# Designing a minibinder against an actinomycete acyltransferase

The binder covers a patch of helices and adjoining loops, where nonpolar side chains lie among charged ones. The target is a predicted acyltransferase from Actinomycetes, possibly a single domain of it, and the binder is a 63-residue miniprotein.

Target sequence: MPDPATMPDPAPVSGFEAAPVSPHGADGPVLRHAALAEIDPRTVYLLAMLRQDVFTLEQHATDADLDGRELEAGTTLLWLEVPGPLAARAGLAGEPVAQLRVLREADGTVRIGRVAVRADHRRAGYGRRLMQASLDHVTAALPGADVHIDAQAHLEQWYASMGFETVSGLFLEAGIEHVAMVRRARS

Starting binder: MDEEDEDDDDEEMLDFFLEFFERLEGMSDEELRELAEELRDSEDPPAQILYYIVYLYLKQRLQ

Folding the sequences together gives this model.
């Protein structure tokens, strides 16, 4: 883990702005995005718990979920939040129900990962909404950047429907079968 | 006959964490740095979450 006393201030990714509140009915989720340093610590806790619930407890991923990359300059977290009992207890307007992270790689590409939807909010299109918002975000901020994912193999067709193409055979990551996929930048 | 046991566990963990936040707000910069050093290299997931939170408090104070 980086030492906060010696780590430079995170540079914002140029052109990233908070998404406006989307009118998705009276009680639809609100899209948020931010660098880790800009997020309320109570929300950071809830984001980490969501990933632990999905990856560690439900899917039994064998690798540690928190690898320190959220602390890197250029990393953006995106999530959807709704009112709920945890938010009310923490004094927050919303609690996360879906999230992902967007990493900038040294070679100028982008990697999206840690895509998680809370079990009680699945099949409402939140994963697709969040992925599309993230792709739109990357296109606006980094228009020449290809987007890479290591997709769980059972989700390959779902990602393909959003413009990703498979570029590898099957491999194991954290004990789960994956394929590498890429969505190339528009020329 | 309800789902109170699961909701109570989540709320209890959140309450513990919110109390931890209150303690962090009362710590000196030196105390926070010492805590961050204790947490930084842990492979234990709860400790890694706490490290992120302590990191945020230090970054805010150093700005």
């Amino acid at each position: 883990m980086p030492d906060p006393a010696t780590m430079p201030d995170p540079a914002p990714v140029s052109g990233f702005e908070a998404a406006p509140v989307s009118p998705h009915g009276a009680d639809g989720p609100v899209l948020r995005h931010a660098a880790l340093a800009e997020i309320d610590p109570r929300t950071v806790y809830l984001l980490a718990m969501l990933r632990q619930d999905v990856f560690t407890l439900e899917q039994h991923a064998t690798d540690a979920d928190l690898d320190g990359r959220e602390l890197e300059a250029g990393t953006t977290l995106l999530w959807l939040e709704v009112p709920g009992p945890l938010a009310a207890r923490a004094g927050l307007a919303g609690e996360p129900v879906a999230q992902l992270r967007v990493l900038r790689e040294a070679d100028g590409t982008v990697r999206i990962g840690r895509v998680a939807v809370r079990a009680d909010h699945r099949r409402a299109g939140y994963g697709r909404r969040l992925m599309q918002a993230s792709l739109d975000h990357v296109t606006a901020a980094l228009p020449g950047a290809d987007v890479h994912i290591d997709a769980q193999a059972h989700l390959e067709q779902w990602y393909a429907s959003m413009g990703f193409e498979t570029v590898s055979g099957l491999f194991l990551e954290a004990g789960i079968e994956h394929v590498a996929m890429v969505r190339r930048a528009r020329s | 006959m309800d789902e109170e046991d699961e909701d109570d566990d989540d709320e209890e963990m959140l309450d513990f964490f919110l109390e931890f936040f209150e303690r962090l707000e009362g710590m000196s910069d030196e105390e926070l740095r010492e805590l961050a050093e204790e947490l930084r290299d842990s492979e234990d997931p709860p400790a890694q979450i706490l490290y992120y939170i302590v990191y945020l408090y230090l970054k805010q104070r150093l700005q």

Every structure and outcome here is computed rather than measured. Each mutant carries replacements in the binder and is compared with the parent sequence, meaning the best design so far.

## 1. Positions 11 and 15

Q: Does changing glutamate 11 to arginine and aspartate 15 to alanine disrupt association?

A: Yes, predicted association is severely disrupted. Both original residues, in the binder's first helix, form salt bridges with target Arg89. The mutant removes these and introduces a positive charge that may repel the arginine.

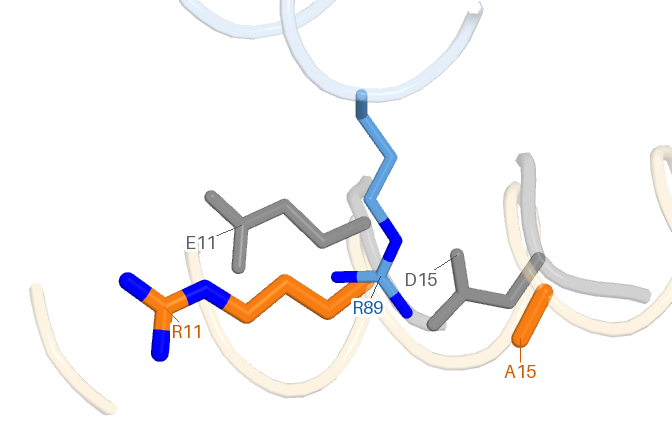
Arg11 and Ala15 near target Arg89, with old side chains gray, new ones orange and target residues blue. Each close-up shows one of several predicted models, with close polar atoms joined by dashes; the text follows the consensus of the predictions, so the two can differ.

## 2. Positions 11, 17 and 62

Q: How does a mutant with glutamate 11 to arginine, phenylalanine 17 to leucine and leucine 62 to valine bind?

A: Far more weakly than the parent sequence, by prediction, with no reliable placement. Phe17 originally rests on target Tyr45, while Leu62 has no lasting contact. The repeated charge reversal beside target Arg89 is a suspect, though untested alone.

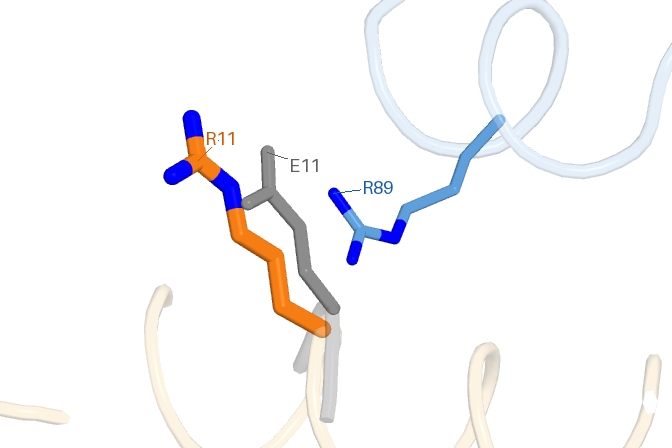
Glutamate 11 to arginine, with target Arg89.

## 3. Positions 18, 45 and 51

Q: Would leucine 18 to tyrosine, proline 45 to glutamate and tyrosine 51 to threonine make a stronger or weaker candidate?

A: Much weaker, the prediction suggests. Leu18 lies against target Arg42 and Ala90, where a ring might not fit. Tyr51 hydrogen-bonds to the backbone of target Pro2, which short threonine may not reach. Binder Pro45 only grazes the target.

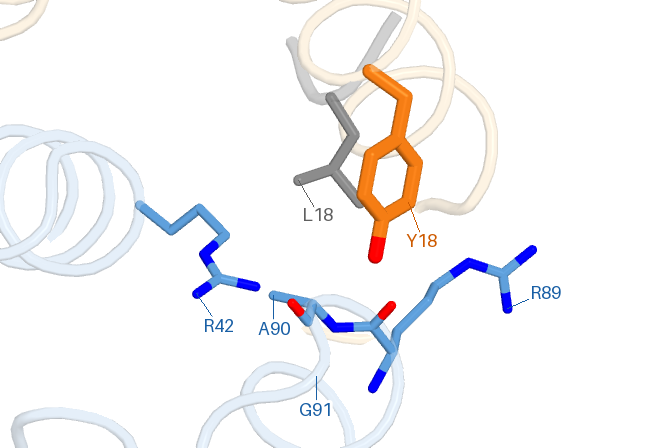
Leucine 18 to tyrosine, overlaid on the earlier pose, with target Arg42, Arg89 and Ala90.

## 4. Positions 33 and 49

Q: How's binding affected by arginine 33 to glutamine and isoleucine 49 to valine?

A: It isn't, really, in the prediction. Arg33 has little contact to lose. In the third helix, Val49 keeps isoleucine's contacts with target Tyr45 and Ala48 and adds Leu66, so a smaller nonpolar residue seems adequate.

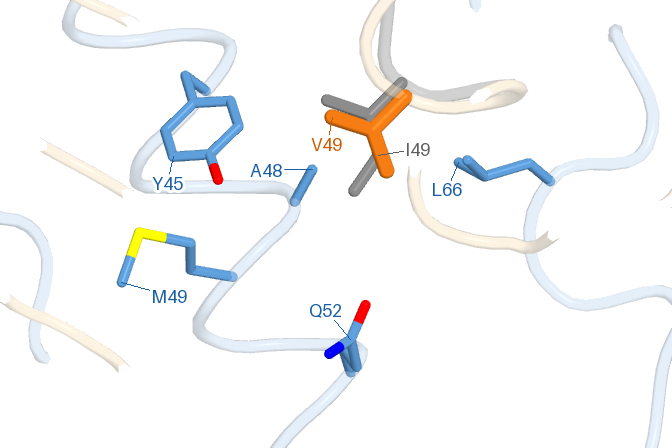
Isoleucine 49 to valine, with target Tyr45, Ala48 and Leu66.

## 5. Positions 14 and 52

Q: How does predicted affinity change with leucine 14 to methionine and tyrosine 52 to alanine?

A: It falls sharply. Leu14 sits among target Tyr45, Leu46, Leu86 and Arg89. Tyr52 packs against target Leu66 and Leu71 and hydrogen-bonds to Glu70 and the Gly68 backbone. Methionine stays nonpolar, so losing the tyrosine seems the likelier cause.

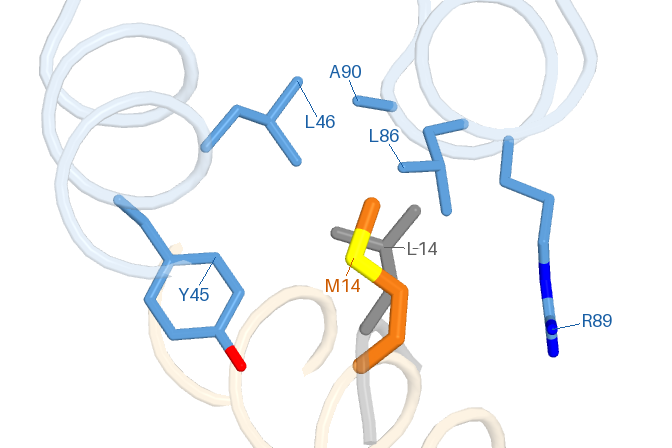
Leucine 14 to methionine, with target Tyr45, Leu46, Leu86 and Arg89.

## 6. Positions 17 and 59

Q: Is weaker binding predicted for phenylalanine 17 to leucine and lysine 59 to tyrosine?

A: Yes, far weaker binding is predicted, and the binding position becomes uncertain. Tyrosine cannot reproduce Lys59's salt bridge with target Asp9, and leucine offers target Tyr45 no ring. Either change could contribute.

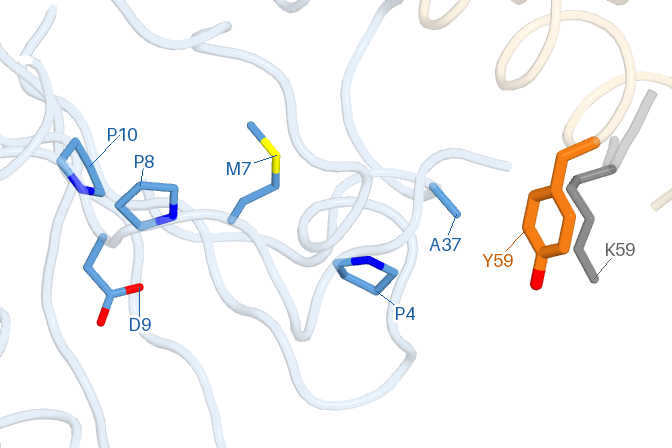
Lysine 59 to tyrosine, with target Met7, Asp9 and Ala37.

## 7. Positions 13 and 48

Q: Does changing methionine 13 to arginine and glutamine 48 to leucine disrupt association?

A: No, predicted association is strongly promoted. Met13 only brushes target Tyr45. Arg13 hydrogen-bonds to it through the backbone, packs against target Met49, hydrogen-bonds to Gln52 and pairs with Asp53. Leu48 keeps glutamine's contact with target Leu66, plausibly a better nonpolar match. Both replacements carry forward.

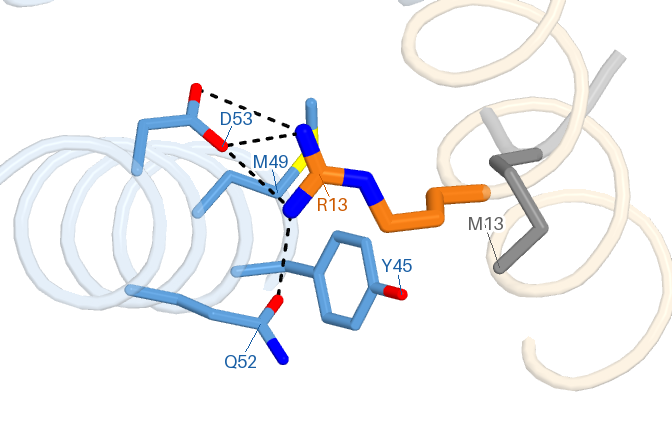
Methionine 13 to arginine, with target Tyr45, Met49, Gln52 and Asp53.

## 8. Positions 17 and 56

Q: How does a mutant with phenylalanine 17 to tryptophan and leucine 56 to alanine bind?

A: It is predicted to bind more weakly than the parent sequence. Trp17 keeps target Tyr45 but loses Pro41 and Arg42. Ala56 merely skims target Leu36 and Ala37, where leucine packs, and may underfill this spot.

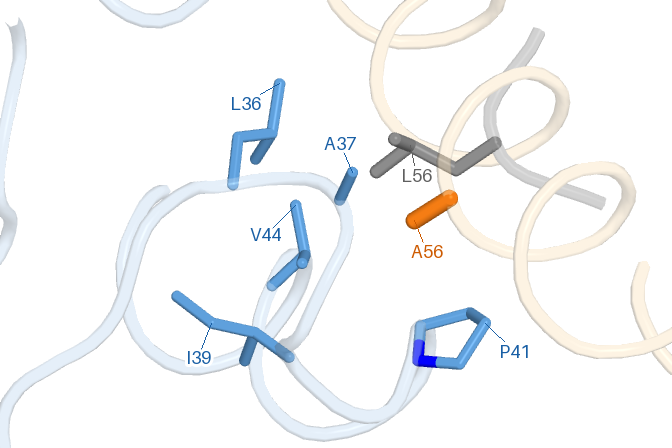
Leucine 56 to alanine, with target Leu36, Ala37, Pro41 and Val44.

## 9. Positions 52 and 60

Q: Would tyrosine 52 to methionine and glutamine 60 to phenylalanine make a stronger or weaker candidate?

A: Weaker, as modelled. Met52 still touches target Leu36 and Leu66 but lacks the hydrogen bonds to Gly68 and Glu70. Phe60 gains packing against target Asp40 and Pro41, and the binder shifts. Nonpolar bulk at 52 probably cannot substitute for tyrosine's hydroxyl.

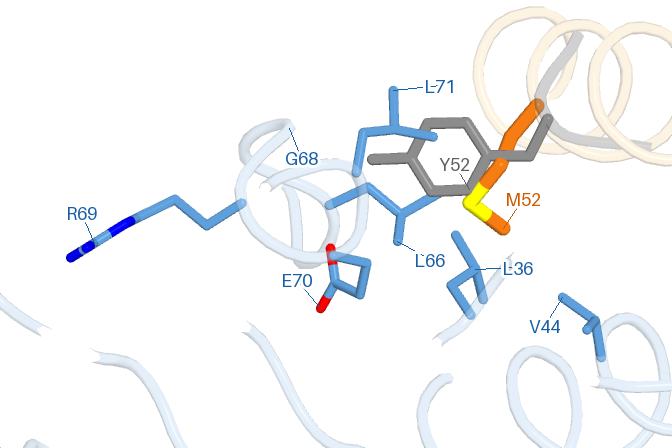
Tyrosine 52 to methionine, with target Leu36, Leu66, Gly68 and Glu70.

## 10. Positions 13, 49 and 56

Q: How's binding affected by arginine 13 to histidine, isoleucine 49 to methionine and leucine 56 to valine?

A: Positively, in the prediction. His13 keeps only the backbone hydrogen bond to target Tyr45, so the salt bridge appears dispensable. Binder Met49 retains isoleucine's partners, and Val56 adds target Pro41 to Leu36 and Ala37. Better nonpolar fit may contribute, but no replacement can be credited alone. All three carry forward.

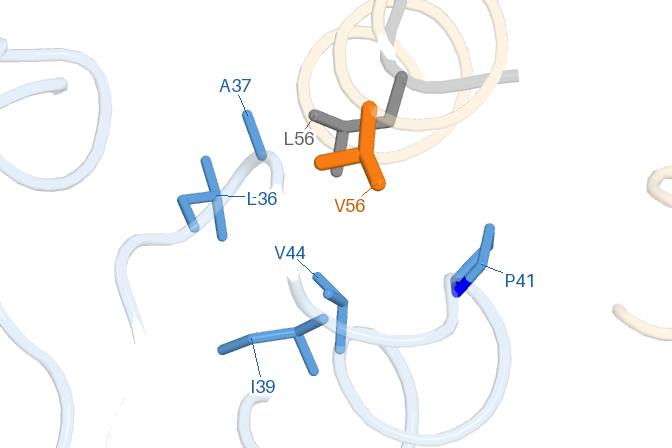
Leucine 56 to valine, with target Leu36, Ala37 and Pro41.

## 11. Positions 48 and 49

Q: How does predicted affinity change with leucine 48 to alanine and methionine 49 to phenylalanine?

A: It falls. Binder Ala48 keeps target Leu66 but loses Asp67. Phe49 adds target Val44, while binder Ile53 loses target Tyr45. The rigid ring may displace its neighbor, or alanine may cover too little of the loop.

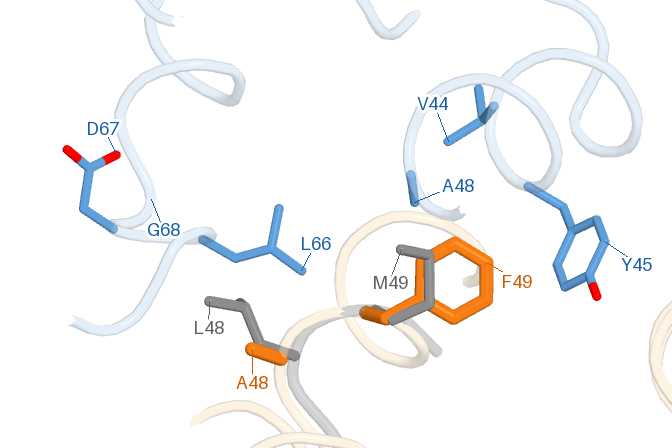
Binder Ala48 and Phe49, with target Val44, Tyr45, Leu66 and Asp67.

## 12. Positions 17 and 48

Q: Is weaker binding predicted for phenylalanine 17 to alanine and leucine 48 to lysine?

A: No, comparable binding is predicted. Ala17 loses target Arg42 but keeps Tyr45. Lys48 packs against target Leu66 and hydrogen-bonds to its backbone. Either the effects offset each other or the ring at 17 is unnecessary. The parent sequence stays.

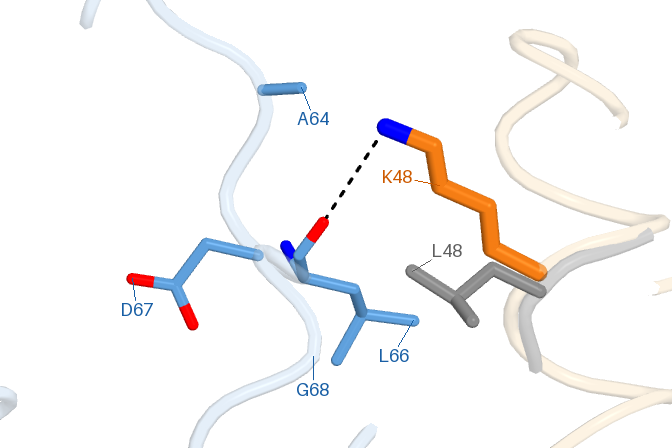
Leucine 48 to lysine, with target Leu66 and Asp67.

## 13. Positions 48 and 55

Q: Does changing leucine 48 to phenylalanine and tyrosine 55 to phenylalanine disrupt association?

A: No, predicted association is essentially unaffected. Phe48 keeps target Leu66 and trades Asp67 for Gly68. Phe55 keeps target Leu71 but loses Pro4, Met7 and Leu36, contacts that seem to matter little. Neither replacement is kept.

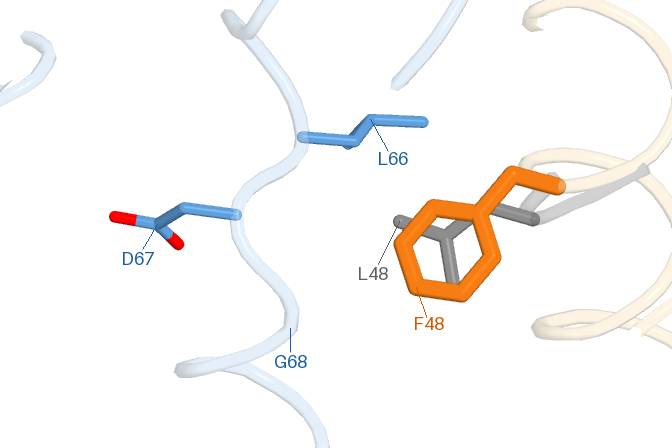
Leucine 48 to phenylalanine, with target Leu66, Asp67 and Gly68.

## 14. Positions 14 and 17

Q: How does a mutant with leucine 14 to glutamate and phenylalanine 17 to methionine bind?

A: More weakly than the parent sequence, by prediction. Glu14 gains a salt bridge with target Arg89, but Glu11 loses its own, and position 14 no longer reaches target Tyr45. Met17 trades target Arg42 for Leu46 and Ala90. A charge beside target Leu86 may be costly.

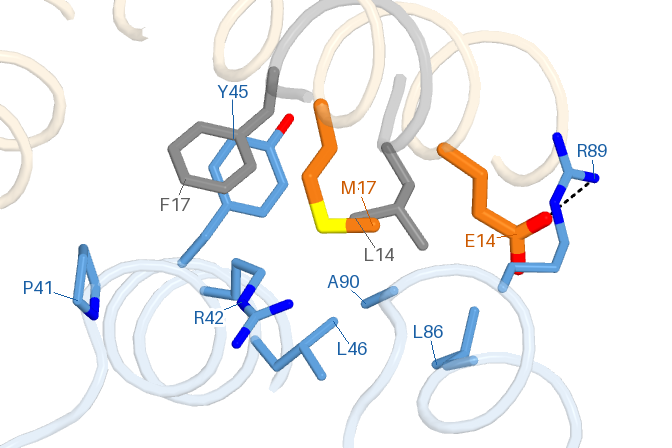
Glu14 and Met17, with target Tyr45, Leu86 and Arg89.

## 15. Positions 18 and 60

Q: Would leucine 18 to lysine and glutamine 60 to valine make a stronger or weaker candidate?

A: Far weaker, it seems, with no dependable complex predicted. Lysine puts positive charge where Leu18 meets target Arg42. Valine's side chain cannot make Gln60's hydrogen bonds to the backbone of target Ala37 and Ile39. Both could hurt.

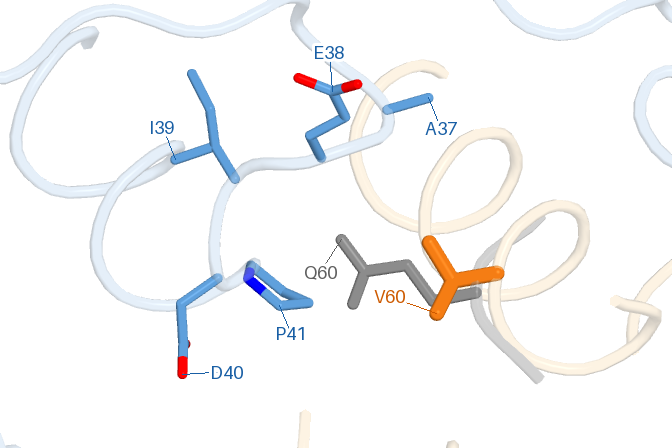
Glutamine 60 to valine, overlaid on the earlier pose, with target Ala37 and Ile39.

## 16. Positions 15 and 21

Q: How's binding affected by aspartate 15 to phenylalanine and phenylalanine 21 to tyrosine?

A: Positively, according to the prediction. Tyr21 keeps target Pro41 and adds Arg42, whose charged group can pair well with an aromatic ring. Phe15 gives up the salt bridge with target Arg89 and makes no lasting contact, so contacts don't explain its part. Both replacements are kept.

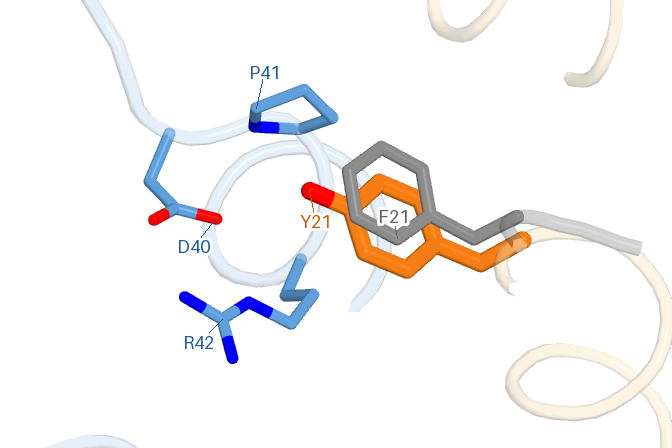
Phenylalanine 21 to tyrosine, with target Pro41 and Arg42.

## What this target wants

Mutant 16 is the best design, predicted to bind far better than the start. It carries His13, Phe15, Tyr21, Leu48, Met49 and Val56.

Final binder: MDEEDEDDDDEEHLFFFLEFYERLEGMSDEELRELAEELRDSEDPPALMLYYIVYVYLKQRLQ

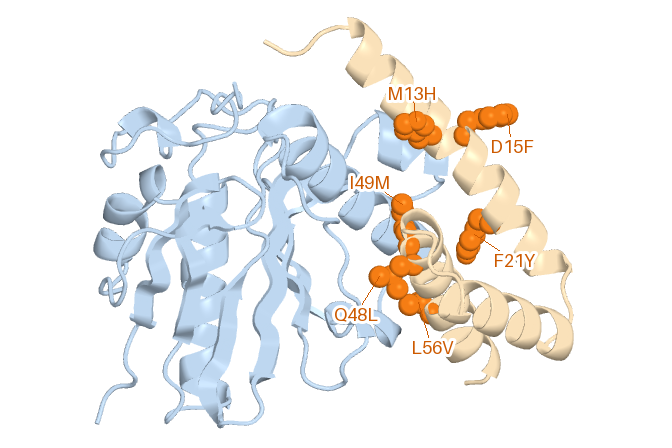
The final complex, with the target pale blue, the binder pale orange and side chains that differ from the start as orange spheres.

Because replacements come in groups, these preferences are inferences. On the binder's first helix, the predictions favor leucines at 14 and 18 against the patch formed by target Arg42, Tyr45, Leu86, Arg89 and Ala90, with tyrosine at 21 over Pro41 and Arg42. Histidine or arginine suits position 13, while position 17 gives mixed results.

On the third helix, they favor Tyr52, which both packs and hydrogen-bonds around target Gly68 and Glu70. Position 48 accepts several sizeable side chains against target Leu66. Medium nonpolar residues suit 49 and 56, and Gln60 can bond to the target backbone.

The predictions argue against positive charge at 11 or 18, glutamate at 14, alanine at 48 or 56, and losing Tyr52. Overall, they favor well-fitted packing and backbone hydrogen bonds over additional salt bridges.